# A nanobody against glutaredoxin, side chain by side chain

The target is a glutaredoxin, from a family of small redox proteins.

Target sequence: MSDFDQVPGEEPQVDERPRVTVYVKPSGKGLPVCQGCKATLRKLDEAGIPHNKIIVHDDHLELIDELKREATALGVACEMPFVHVYYPATTDETTWFGYQPDKINKLKEDHS

Starting nanobody: EVQLVESGGGLVQAGGSLRLSCVASGIDISYNPMAWYRQPPGNERDWVATIRFGAIYYADSVKGRFTVSRDNAKNTLYLQMNSLEPEDTATYYCWDSRNRIWGQGTLVTVSS

Here is the predicted structure of the unmutated complex.
């Protein structure tokens, strides 16, 4: 199983399932609460959508630059959370920033 | 002209190692979402690994044995393959998700 893959080990050798990764702000004492991050993770859990979580730290300079480039391409602010969905079978992918329950609802349709 | 060129394939005994390279020309793949796919003889192209947004995802069949890395200064993506098995025999392709370009492939043959 890959580090970010929640698919059980009983699946076929060819991995056809989409991969969902949620990028979030660090949390804990003395740090602001990312309400969008919490809402996104909760919505994914409630929808039964397997996903991985990556905490974006201030010193992850290359990742931060990559996220800023993606936000510019999407025409939005680079505000966490960031969600990336990858479809290995077709090489398609979808990304968004912020809490977007309509996109999560649509993603649930793709997983069924 | 724009192209991705894989190299480093060859014949290797089971348990051996190979390192594949994917060199881009005519485009800059630094920080691009990139992937490795493989096509076993007579079979469909299978996903191997993806690097995007600071994360590396592996297919279950290669996790722990294969490692993706890149050298942005050399405009090159790598696939280190260890503990090779006959089932790893395939033509290996790199994929640039941003520009939607496939490489030409490099053949890896693993003998028992």

The site spans a helical stretch carrying Glu62, Glu66, Leu67 and Glu70, and strands carrying Arg19, Tyr23, Phe82, His84, Tyr86, Thr91 and Glu93. Numbering runs sequentially along each chain, without an antibody scheme.

Every structure and binding outcome here is computed, and none is measured. Each mutant is built on and compared with the reference, the best design so far.

## CDR2 and CDR3 against the strands and helix

Does giving the binder aspartate in place of Tyr57 and lysine in place of Arg100 reduce affinity? No, it raises predicted affinity greatly. Tyr57 lies against the target's Arg19 and Thr21, hydrogen bonding to the latter, whereas Asp57 forms a salt bridge with Arg19. Arg100 only grazes the target's Thr91, and Lys100 makes no lasting contact. The charge pair is the likelier cause, though this mutant cannot separate the mutations. Both enter the reference.

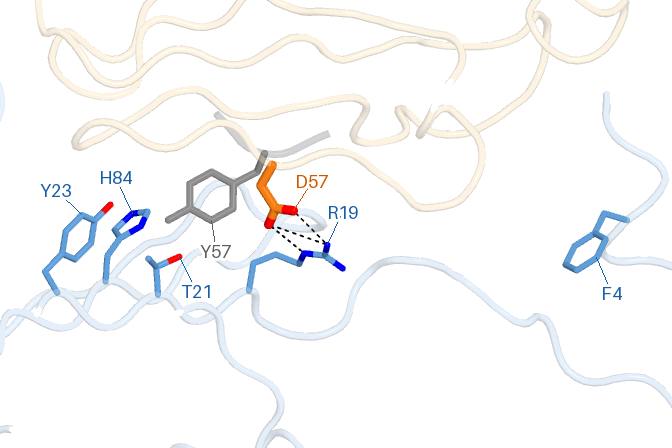
Aspartate in place of Tyr57 near the target's Arg19 and Thr21, with the old side chain gray, the new one orange and target residues blue. These views use one predicted model apiece and draw its polar contacts as dashes; the discussion ignores those that don't recur across predictions.

Do lysine in place of the binder's Arg52 and arginine in place of its Gly54 weaken binding? Yes, predicted affinity seems to fall sharply. In the reference, Arg52 rests against the target's His84 and makes a backbone hydrogen bond with Tyr23, while Gly54 skims Leu63 and Glu66. The mutant cannot be placed reliably on the target, and either mutation could be responsible.

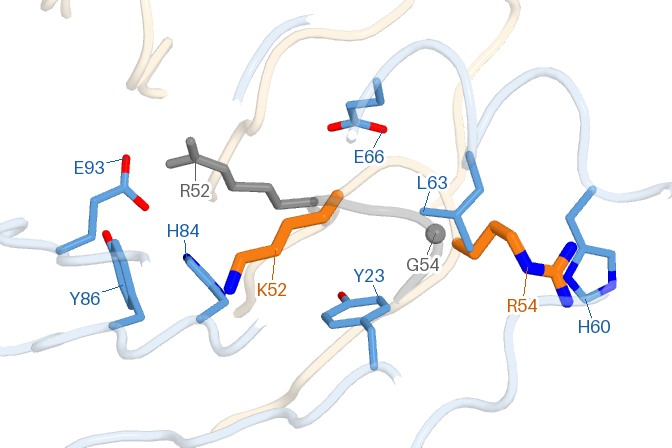
Lysine in place of Arg52 and arginine in place of Gly54, overlaid on the reference pose near the target's Tyr23, Leu63, Glu66 and His84.

Which way, if any, does phenylalanine in place of the binder's Arg98 move binding? Far downward, in the prediction. Arg98 forms a salt bridge with the target's Glu70, which a neutral ring cannot do. That loss may matter, but the mutant has no dependable pose to inspect.

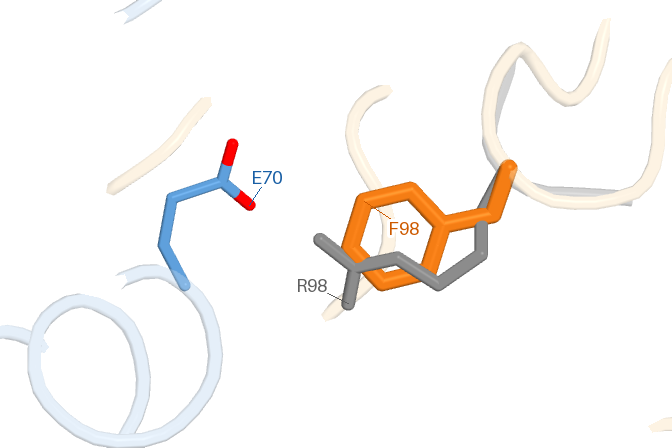
Phenylalanine in place of Arg98, overlaid on the reference pose beside the target's Glu70.

Is glutamate in place of the binder's Arg52 a help, a hindrance or neither? A major hindrance to predicted binding. The arginine's contacts with the target's Tyr23 and His84 give way to an uncertain pose. Glutamate would bring negative charge near the target's Glu66, Glu70 and Glu93, so repulsion is plausible.

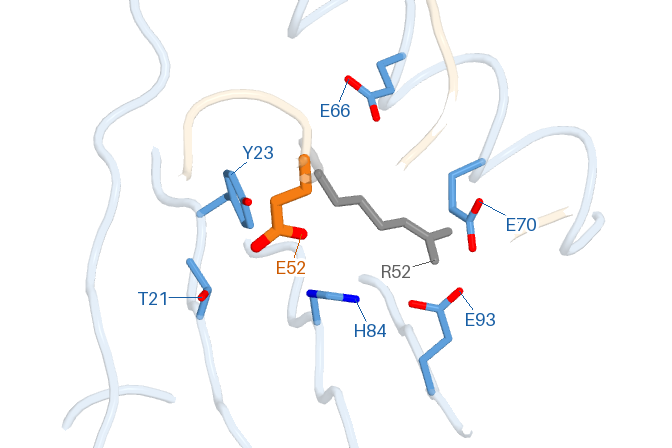
Glutamate in place of Arg52, overlaid on the reference pose among the target's Tyr23, Glu66, Glu70, His84 and Glu93.

Does arginine in place of the binder's Phe53 reduce affinity? Yes, it cuts predicted affinity heavily. Phe53 nestles among the target's Tyr23, Glu66, Glu70, Phe82, His84 and Thr95, while the mutant finds no convincing position. Despite the nearby acids, this partly aromatic pocket appears to suit a neutral ring better than a flexible cation.

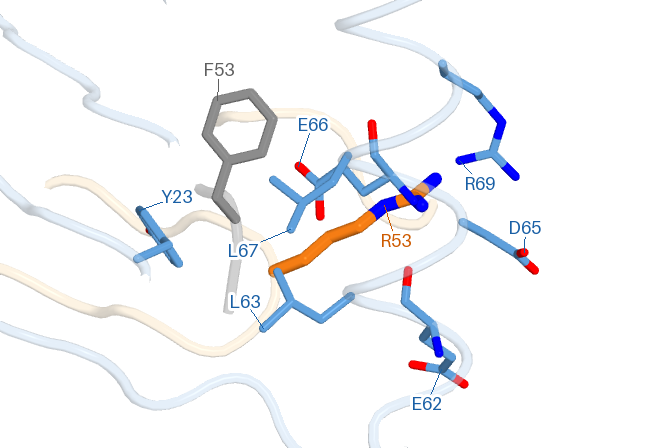
Arginine in place of Phe53, overlaid on the reference pose near the target's Tyr23, Leu63, Glu66 and Leu67.

Does asparagine in place of the binder's Ser97 lower affinity? No, predicted affinity seems to increase. Serine hydrogen bonds to the target's Glu93, while the longer amide reaches the backbone of Thr91. Elsewhere, the binder's Arg52 gains a salt bridge with the target's Glu66, and its Tyr31 a hydrogen bond with Glu62, so the benefit may be spread out. Asn97 joins the reference.

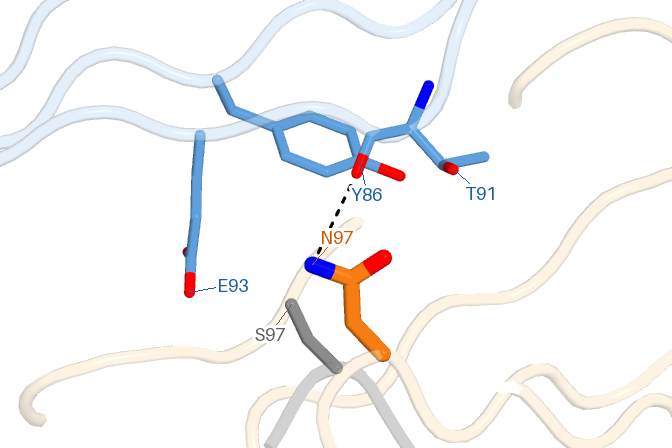
Asparagine in place of Ser97 beside the target's Tyr86, Thr91 and Glu93.

In what direction does valine in place of the binder's Phe53 move binding? Steeply downward, as modelled, with no trustworthy pose. Valine is hydrophobic too, but probably too short to span the target's Tyr23, Leu67, Phe82 and His84 as the ring does.

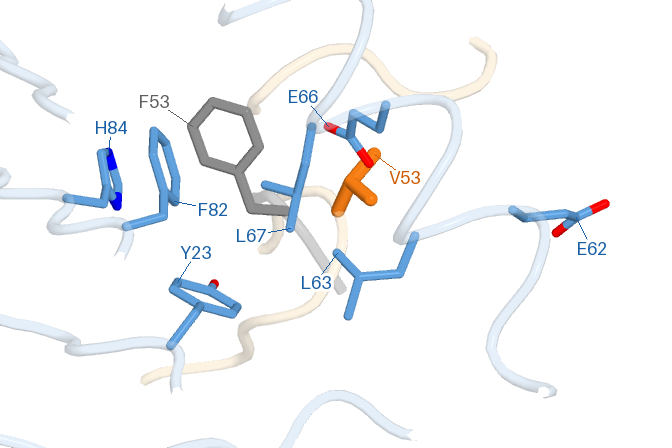
Valine in place of Phe53, overlaid on the reference pose near the target's Tyr23, Leu67, Phe82 and His84.

What is the verdict on tyrosine in place of the binder's Asp57? A hindrance to predicted binding. The restored tyrosine touches more of the target, lying against Arg19, Thr21, His84 and Tyr86 and hydrogen bonding to Thr21 and His84. However, the Arg19 salt bridge disappears, as does the hold of the binder's Tyr31 on the target's Glu62. In this setting, the charge pair seems worth more than broad contact.

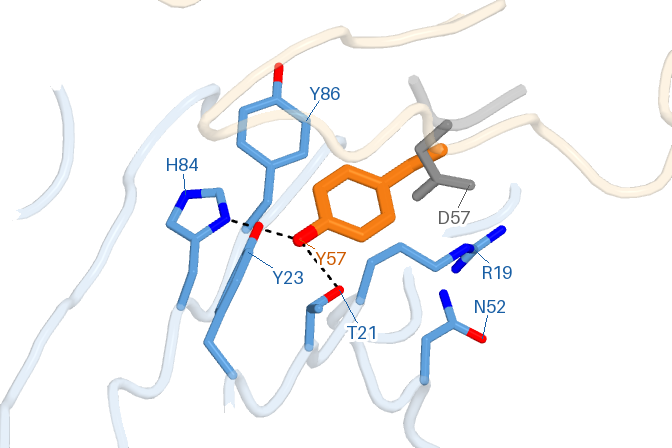
Tyrosine in place of Asp57 near the target's Arg19, Thr21, His84 and Tyr86.

## Around the target's Tyr86 and the neighboring pocket

Does leucine in place of the binder's Ala35 reduce affinity? Yes, predicted affinity drops a long way. Alanine just brushes the target's Tyr86, and leucine presses against it. Meanwhile, the binder's Thr50 loses Tyr86, and its Ala59 and Asp60 lose their contacts with the target's Asp15. The extra bulk may wedge the surfaces apart.

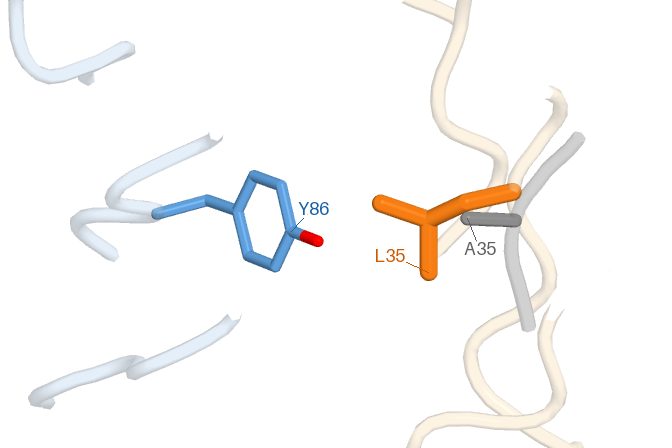
Leucine in place of Ala35 beside the target's Tyr86.

Does tryptophan in place of the binder's Phe53 weaken binding? Yes, predicted affinity seems to decrease greatly. Tryptophan touches the same pocket residues but loses a backbone hydrogen bond with the target's Glu66. The binder's Arg52 also loses its Glu66 salt bridge, and its Trp47 and Thr50 leave the target's Tyr86. The larger ring may shift the fit, though these contacts do not explain so big a drop.

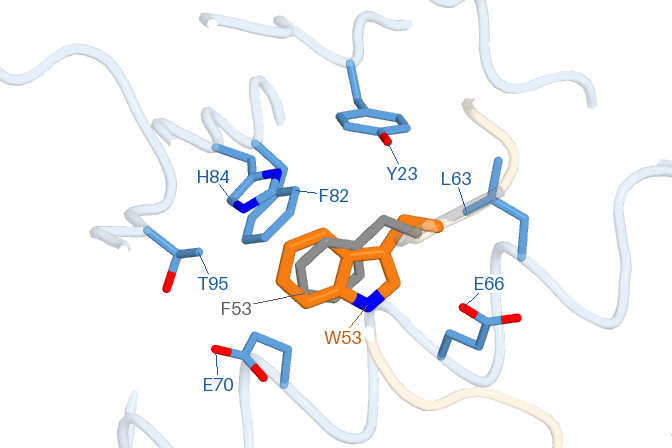
Tryptophan in place of Phe53 among the target's Tyr23, Glu66, Glu70, Phe82, His84 and Thr95.

Where does leucine in place of the binder's Pro33 take binding? Upward, by prediction. Proline hardly reaches the target's Glu93, whereas leucine settles against both Glu93 and Tyr86, plausibly filling spare room. The binder's Trp47 and Thr50 give up Tyr86, and its Arg52 gains a salt bridge with the target's Glu70. Leu33 is carried forward.

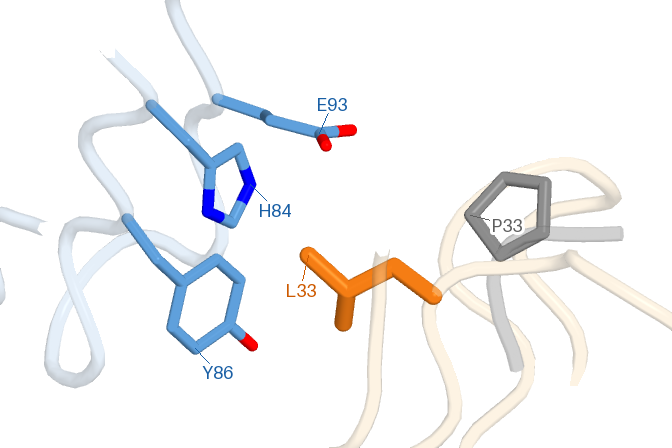
Leucine in place of Pro33 near the target's His84, Tyr86 and Glu93.

Do glutamine in place of the binder's Gly54 and arginine in place of its Asn97 help, hinder or neither? Together they hinder predicted binding. Gln54, like glycine, only skims the target's Leu63. Arg97 keeps the bond to the target's Thr91 backbone and adds a salt bridge with Asp92, but no longer hydrogen bonds to Glu93 as Asn97 now does. The binder's Phe53 also loses contact with the target's Glu70 and His84, and its backbone bond with Tyr23. That disturbance may outweigh the new bridge, though neither mutation can be singled out.

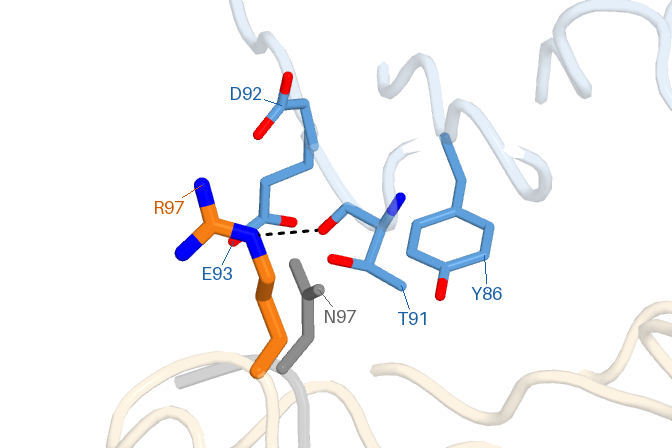
Arginine in place of Asn97 near the target's Thr91, Asp92 and Glu93.

Do glycine in place of the binder's Leu33 and tyrosine in place of its Asp57 reduce affinity? No, they leave predicted affinity about as is. Glycine gives up the target's Tyr86 and Glu93, and tyrosine again trades the Arg19 salt bridge for contacts extending to Thr21, His84 and Tyr86. The binder's Trp47 and Thr50 return to Tyr86, perhaps compensating. The value of positions 33 and 57 thus appears to depend on context. The reference stays unchanged.

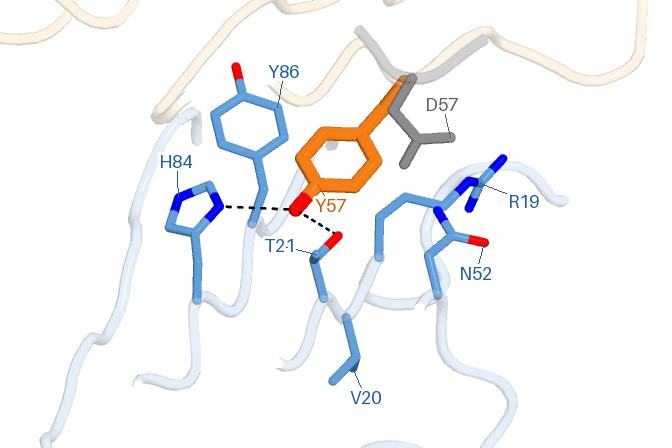
Tyrosine in place of Asp57 among the target's Arg19, Thr21, His84 and Tyr86.

## The helix face and the CDR1 and CDR3 edges

Does aspartate in place of the binder's Tyr31 lower affinity? No, predicted affinity seems steady. Tyrosine leans on the target's Glu66. Aspartate forms a salt bridge with Arg69 but sits near Glu66's like charge, so attraction and repulsion may cancel. The reference keeps Tyr31.

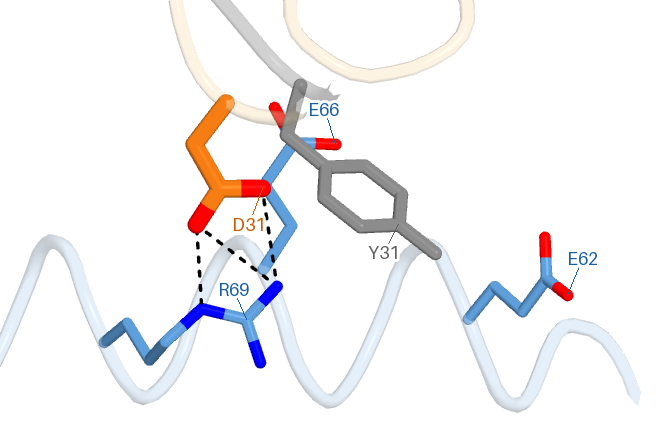
Aspartate in place of Tyr31 near the target's Glu62, Glu66 and Arg69.

Which way does asparagine in place of both Tyr31 and Phe53 move the nanobody's binding? Sharply downward, in the prediction. Both rings touch the target's Glu66 in the reference, and without them no reliable pose emerges. Since position 31 tolerates aspartate, a small polar group in Phe53's pocket is the likelier cause, though it is not tested alone.

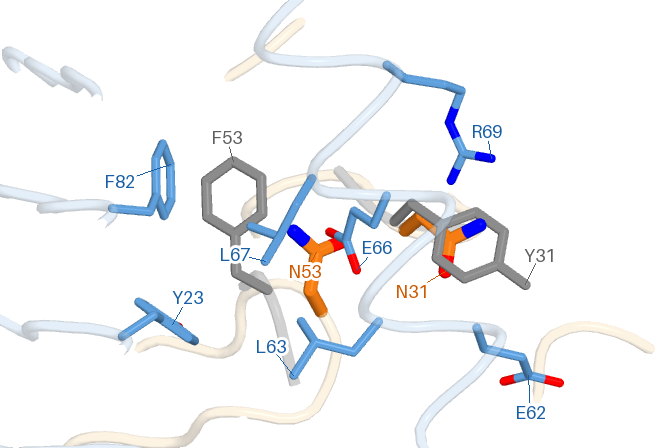
Asparagine in place of Tyr31 and Phe53, overlaid on the reference pose near the target's Tyr23, Glu66, Leu67 and Phe82.

Is alanine in place of the binder's Trp95 a help, a hindrance or neither? A hindrance to modelled binding. Tryptophan rests on the target's Thr91, and alanine keeps no stable contact. The binder's Thr50 regains the target's Tyr86, but that apparently cannot replace the lost ring.

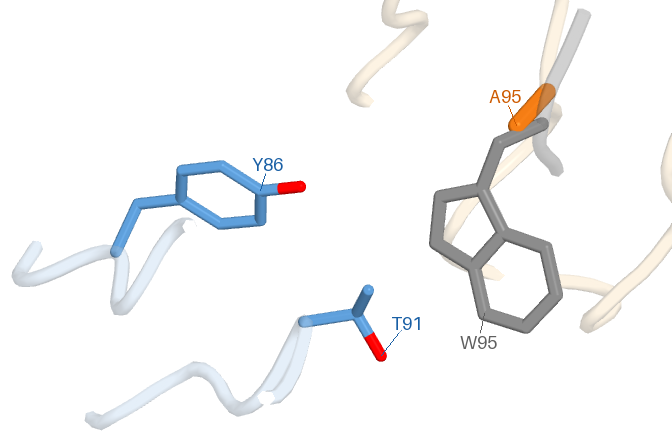
Alanine in place of Trp95 near the target's Tyr86 and Thr91.

Does threonine in place of the binder's Asp28 reduce affinity? No, predicted affinity is essentially unchanged. Neither residue holds a contact with the target, which probably explains the indifference, although the binder's Tyr31 picks up the target's Glu62. The mutation is not kept.

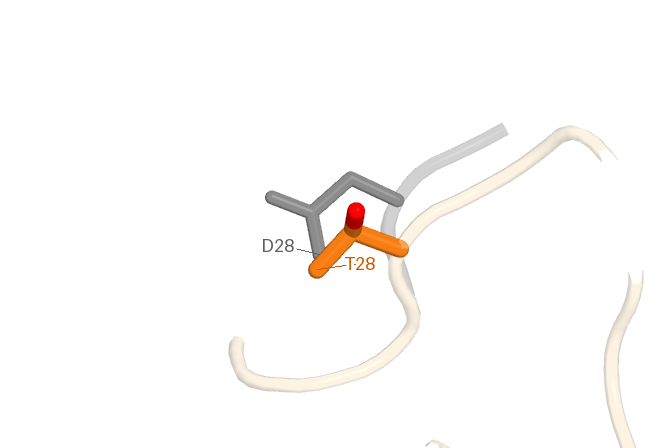
Threonine in place of Asp28, with no target residue close enough to draw.

## What this target asks of a binder

The best design carries Leu33, Asp57, Asn97 and Lys100, and its predicted binding is far better than the starting nanobody's, with a confidently modelled interface.

Final nanobody: EVQLVESGGGLVQAGGSLRLSCVASGIDISYNLMAWYRQPPGNERDWVATIRFGAIDYADSVKGRFTVSRDNAKNTLYLQMNSLEPEDTATYYCWDNRNKIWGQGTLVTVSS

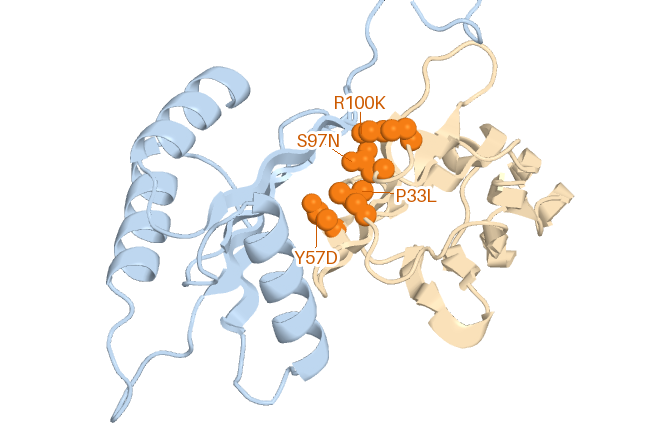
The final complex, with the target pale blue, the binder pale orange and side chains that differ from the start as orange spheres.

The predictions favor a CDR2 anchored by Phe53, in the pocket lined by the target's Tyr23, Leu67, Phe82 and His84, and by Arg52, which bridges to the target's Glu66, Glu70 and Glu93. They also favor keeping the binder's Arg98, although its Glu70 bridge is absent from the final model.

Around that core, they prefer an acid at binder position 57 facing the target's Arg19 and leucine at 33 against Tyr86, though tyrosine at 57 paired with glycine at 33 does about as well. Near the target's Thr91, they favor the binder's Trp95 for packing and Asn97 for hydrogen bonding. Binder positions 28 and 31 show some freedom.

The changes they disfavor are negative charge at 52, a smaller, larger or charged side chain at 53, extra bulk at 35, and the loss of Trp95 or Arg98. Both mutants that enlarge Gly54 also fare worse, though each carries another mutation.